Researcher: How does a binder grip a site where hydrophobic side chains and a strand's backbone lie among charged residues? The target is an Actinomycetes toxin of the type II toxin-antitoxin RelE/ParE family, and the binder is a 90-residue minibinder.

Target sequence: MRDYQTVLTAAALRSLRSVPPRVAEPLVAFIFGSLADAPRRRGKPLQRELEGRWSARRGDYRIVYRLDEDTKTMCLLKIDHRADMYRPR

Starting binder: MEWRIIGVEEDGIEIALIYVDGRFLLNVAPTDDRLDQFTVEPDPSNGRLHFSPDVRRNGGYKRIKASVPIDASDEEILAFLRSVLKEILQ

Modeller: It has to cover nonpolar surface without stranding polar groups. All structures and outcomes here are computed predictions, not measurements. The starting binder has no reliable pose.

Researcher: What does D21E/L25Y do?

Modeller: This mutant is far more likely to bind, by the model, and becomes the current lead. A defined pose appears, with binder Y25 against target F32, while binder E21 makes no lasting contact. Aromatic packing is a plausible cause, though the mutations are not separated.

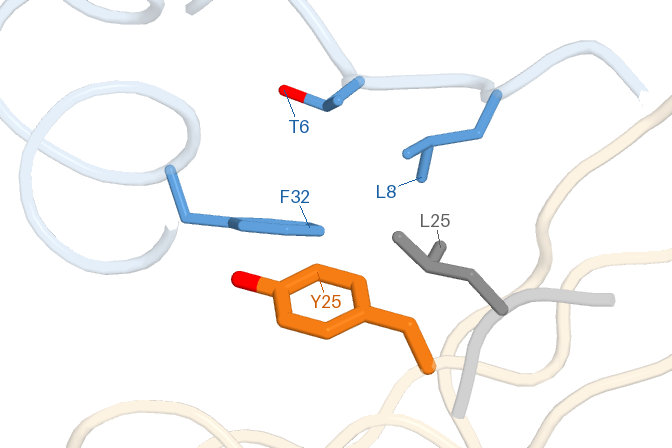
L25Y near target T6, L8 and F32, with the old side chain gray, the new one orange and target residues blue. Throughout, dashed lines are the polar contacts of just the one model drawn; the text counts only contacts that most of the models share.

Researcher: And W3L/A16Y on that lead?

Modeller: Predicted binding becomes far less likely, with no dependable pose. Binder W3 covered target P21, A24, E25 and V28, and binder A16 sat against target L13. Leucine may cover too little, or tyrosine may crowd alanine's space.

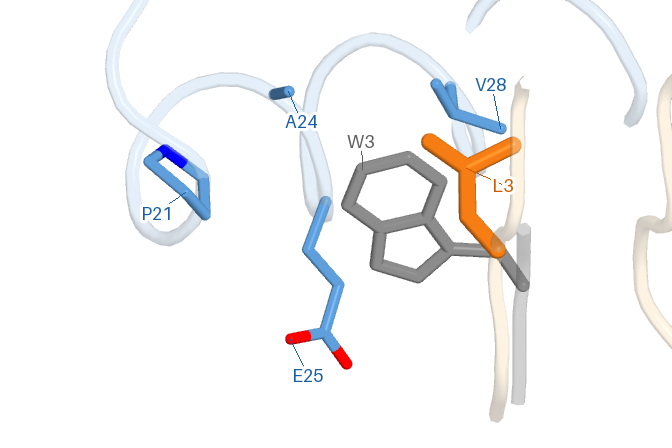
W3L overlaid on the earlier pose, with target P21, A24, E25 and V28.

Researcher: What about N27V/A29V?

Modeller: The model finds it far less likely to bind and cannot place it confidently. In the lead, binder N27 packs against target L8 and hydrogen-bonds to its backbone, which valine's side chain cannot do. Binder A29 rests on target T9 and A10, where branching may fit poorly.

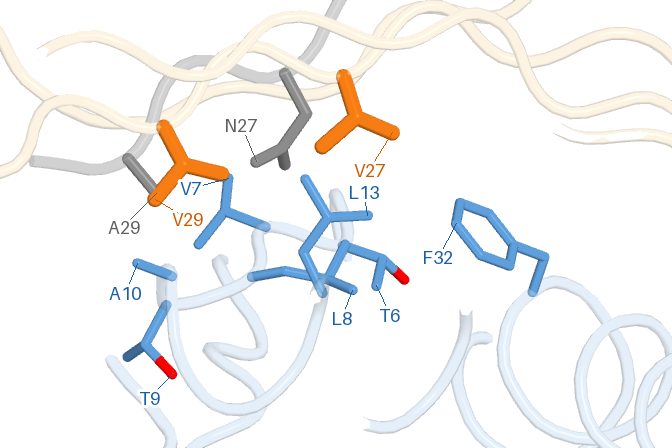
N27V/A29V beside target T6 to A10, L13 and F32.

Researcher: How does M1L/E14R/Y25R/Q37D fare?

Modeller: It is far less likely to bind, by the model, and its pose is uncertain. All four binder positions touched the target: M1 at E25, V28 and A29, E14 at A10 and R14, Y25 at F32, and Q37 at V7 and T9. Charge repulsion from target R14 or a lost ring on F32 could contribute.

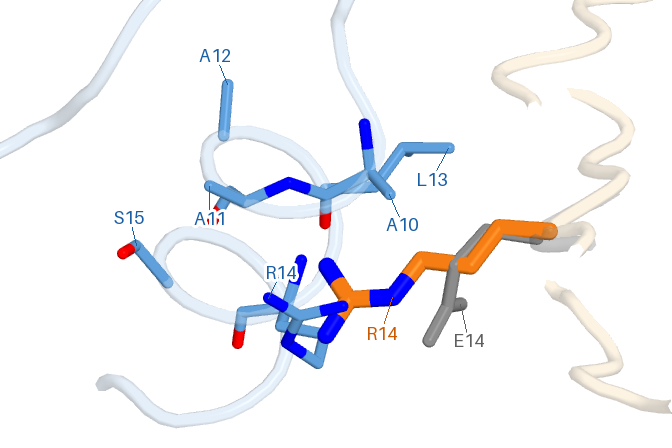
E14R overlaid on the earlier pose, with target A10 to S15.

Researcher: And I5T/V8I/V20Y/Q37M?

Modeller: Binding is far less likely in the prediction, and no clear pose remains. Binder I5 lay against target L16 and R17, which binder V8 only grazed. Binder V20 met target V28 and F32, and binder Q37 met target V7 and T9. Threonine's polarity or tyrosine's bulk may disrupt the packing.

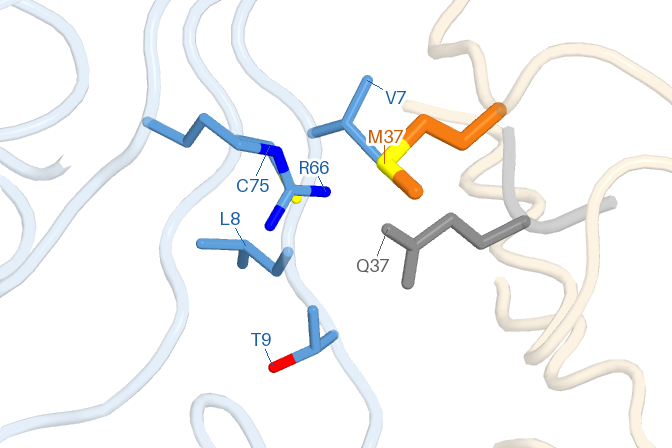
Q37M with target V7, L8, T9, R66 and C75.

Researcher: What comes of N27F/V40T?

Modeller: By the model, this mutant is far less likely to bind. Binder F27 reaches target L8, L13 and F32 but gives up the backbone hydrogen bond, and position 40 has no stable contact either way. Binder M1 also loses target E25 and V28, and binder I18 loses target F32. The ring may displace more than it adds.

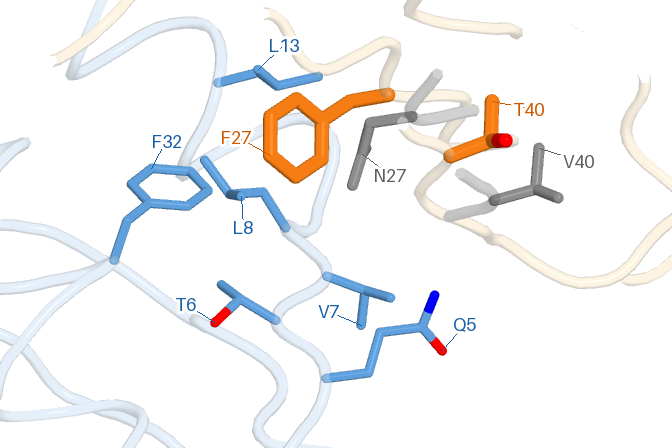
N27F/V40T near target Q5 to L8, L13 and F32.

Researcher: What about N27D/Q37N?

Modeller: The model rates binding far less likely and settles on no pose. Aspartate resembles binder N27 in shape but cannot donate a hydrogen bond, which target L8's backbone may require. At binder position 37, the shorter asparagine may fall short of target V7 and T9.

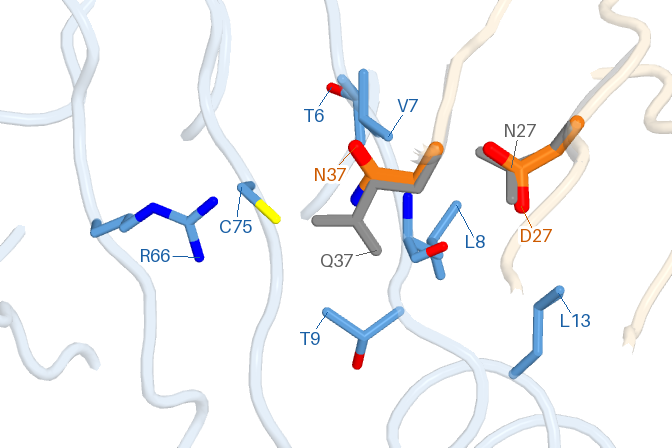
N27D/Q37N overlaid on the earlier pose, with target T6 to T9, L13, R66 and C75.

Researcher: And E14D/N27L/A29P/F38I?

Modeller: It is far less likely to bind, by the model, with no trustworthy pose. Leucine cannot make binder N27's bond to target L8, and proline may distort the strand facing target T9 and A10. Binder E14's packing on target A10 and R14 and binder F38's light touch on target V7 are also at stake, so the cause is unresolved.

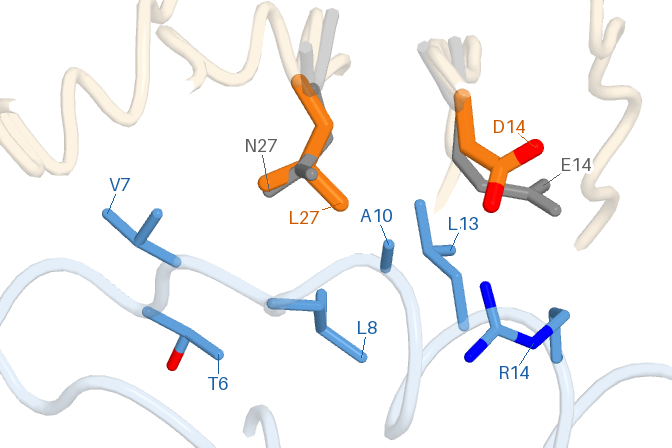
E14D and N27L overlaid on the earlier pose, with target T6 to L8, A10, L13 and R14.

Researcher: How does M1K/W3K do?

Modeller: The prediction makes it less likely to bind. The pose shifts, and binder K1 keeps none of methionine's contacts. Binder K3 hydrogen-bonds to the backbone of target L16, R17 and V19 and still meets P21 and A24, but leaves E25 and V28. Binder V20 loses target F32. The new bonds apparently do not repay the lost packing.

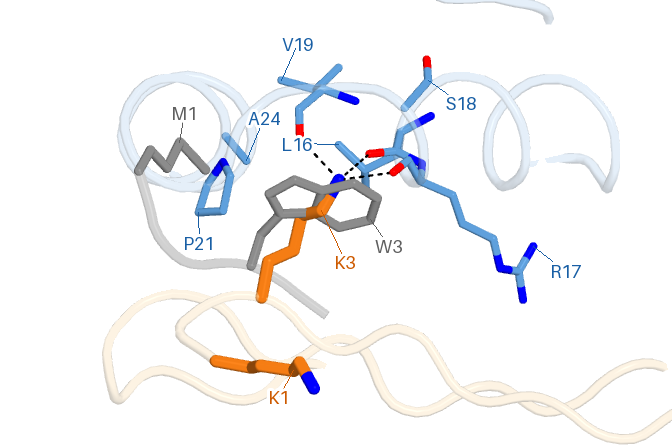
M1K/W3K, with the old binder overlaid on the new pose, near target L16 to V19, P21 and A24.

Researcher: What about E14L/N27D?

Modeller: Modelled binding is far less likely, and the placement is unreliable. Leucine removes the binder's negative charge beside target R14, while aspartate again removes the likely donor to target L8. Either could matter.

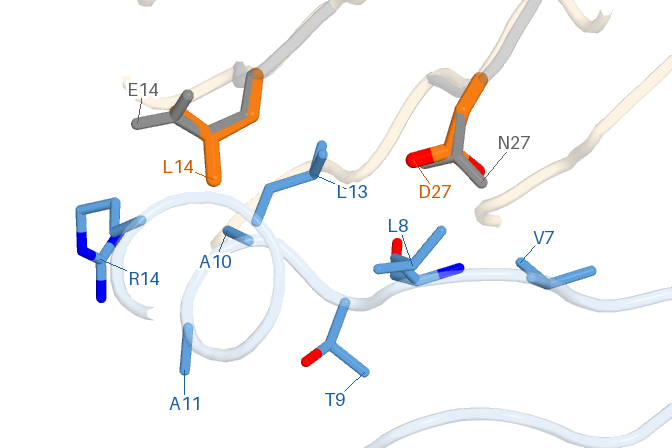
E14L/N27D overlaid on the earlier pose, with target V7 to A11, L13 and R14.

Researcher: And N27D/A29L?

Modeller: This pair is far less likely to bind, by the model, and lacks a firm pose. Leucine may crowd target T9 and A10, where alanine fitted. Every replacement of binder N27 so far accompanies a large loss, which suggests its hydrogen bond matters, although it never changes alone.

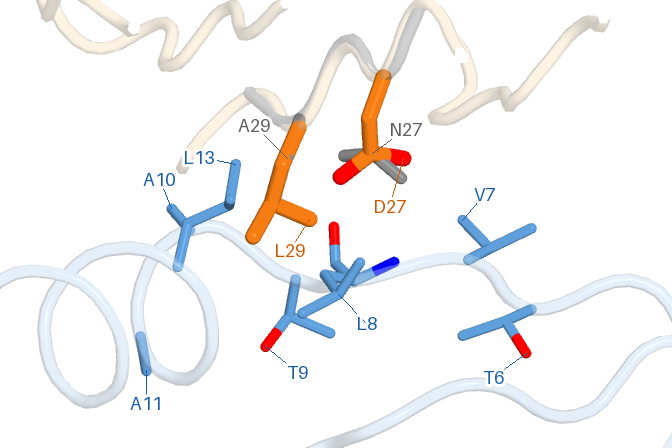
N27D/A29L overlaid on the earlier pose, with target T6 to A11 and L13.

Researcher: What does E14T/A29F do?

Modeller: The model makes binding far less likely. Binder T14 only brushes target A10 and L13, losing R14. Binder F29 trades target A10 for V7 and C75 while keeping T9. Binder M1 and W3 both lose target V28, so bulk at one end may loosen the other.

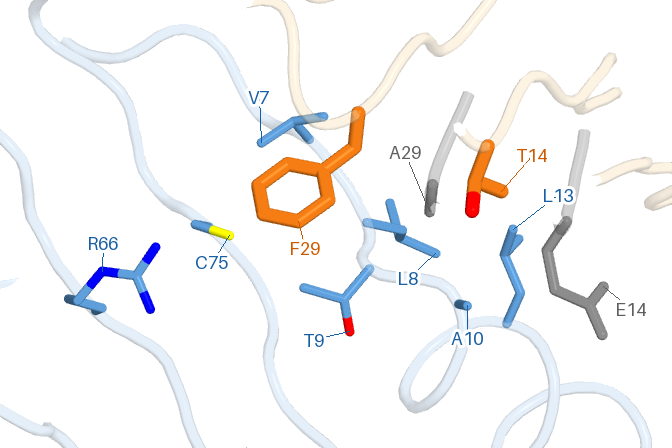
E14T/A29F with target V7 to A10, L13, R66 and C75.

Researcher: How about E2S/W3Y?

Modeller: It is more likely to bind, by the model, and becomes the current lead. Binder E2 had no lasting contact, whereas S2 hydrogen-bonds to target E25, perhaps also easing repulsion between acids. Binder Y3 keeps a ring on target A24, E25 and V28, though not P21. Binder V20 and E21 gain target A29 as binder M1 loses its contacts.

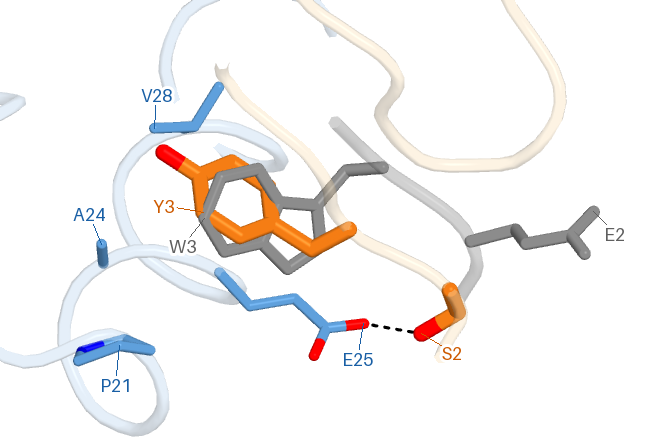
E2S/W3Y beside target P21, A24, E25 and V28.

Researcher: And I5L/T39S/R57E/Y61V on that lead?

Modeller: Binding becomes more likely in the model, so all four carry forward in the current lead. Binder L5 meets target L16 and R17, where isoleucine in the preceding lead met only R17. Binder S39 keeps threonine's hydrogen bonds to target Q5 and T6 and its packing on V7. Positions 57 and 61 have no consistent target contact. Leucine's fit may help, but it is not isolated.

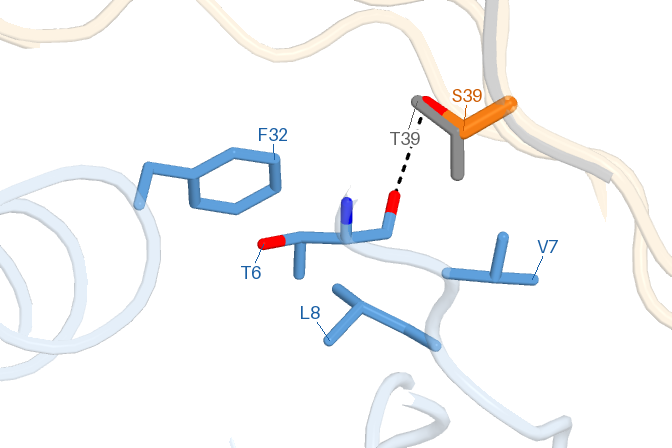
T39S with target T6, V7, L8 and F32.

Researcher: What about E14D/R23L?

Modeller: It is about as likely to bind, by the model, so the current lead stays. Binder D14 keeps glutamate's salt bridge to target R17 and its contact with A10, trading R14 for L13. Binder L23 removes a positive charge near target R2, and binder E9 pairs with target R14, but binder Q37 loses target T9. These changes may cancel.

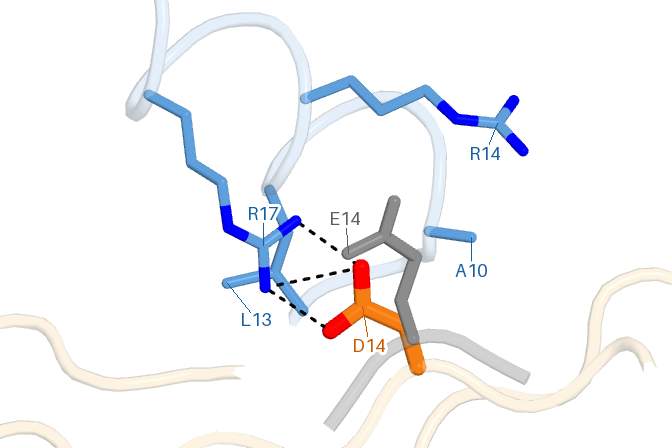
E14D with target A10, L13, R14 and R17.

Researcher: And S2R/I18T?

Modeller: This mutant is predicted to be less likely to bind. Arginine at binder position 2 only skims target E25, losing serine's hydrogen bond despite the opposite charge. Binder I18 packed against target F32, whereas the smaller, polar threonine just grazes target V28. Both losses may count.

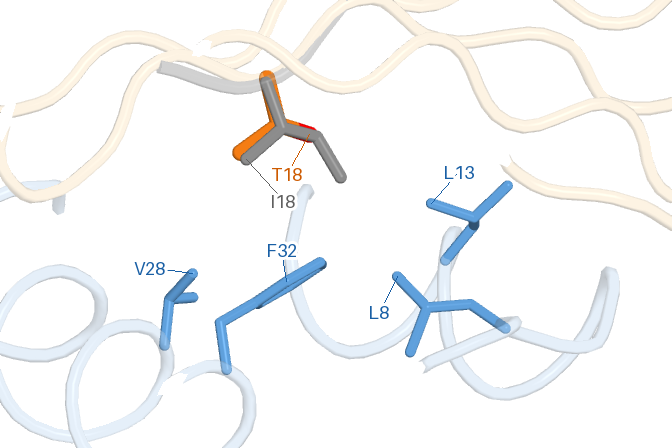
I18T with target L8, L13, V28 and F32.

Researcher: Which design is best overall?

Modeller: The one carrying E2S/W3Y/I5L/D21E/L25Y/T39S/R57E/Y61V. It has a confident predicted interface and is far more likely to bind than the start, by the model.

Final binder: MSYRLIGVEEDGIEIALIYVEGRFYLNVAPTDDRLDQFSVEPDPSNGRLHFSPDVRENGGVKRIKASVPIDASDEEILAFLRSVLKEILQ

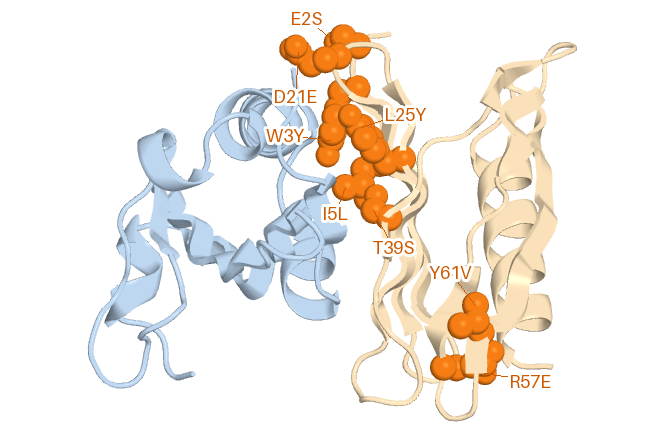
The final complex, with the target pale blue, the binder pale orange and side chains that differ from the start as orange spheres.

Researcher: What does this target want from a binder?

Modeller: The predictions favor nonpolar cover on its helices: binder I18, V20 and Y25 around target F32, a ring at binder position 3 over target P21 to V28, leucine at 5 against target L16 and R17, and alanine at 16 against target L13. Along the target's strand, they favor binder N27 bonding to L8's backbone, S39 bonding to Q5 and T6, Q37 on V7 and T9, and a small residue at 29.

At the edges, the favored design has binder S2 at target E25, an acid at binder position 14 near target R17, and binder E41 paired with target R2. The predictions argue against replacing binder N27, enlarging A29, or putting polar side chains in place of the nonpolar cover. Because mutations come in groups, each single-position preference remains an inference.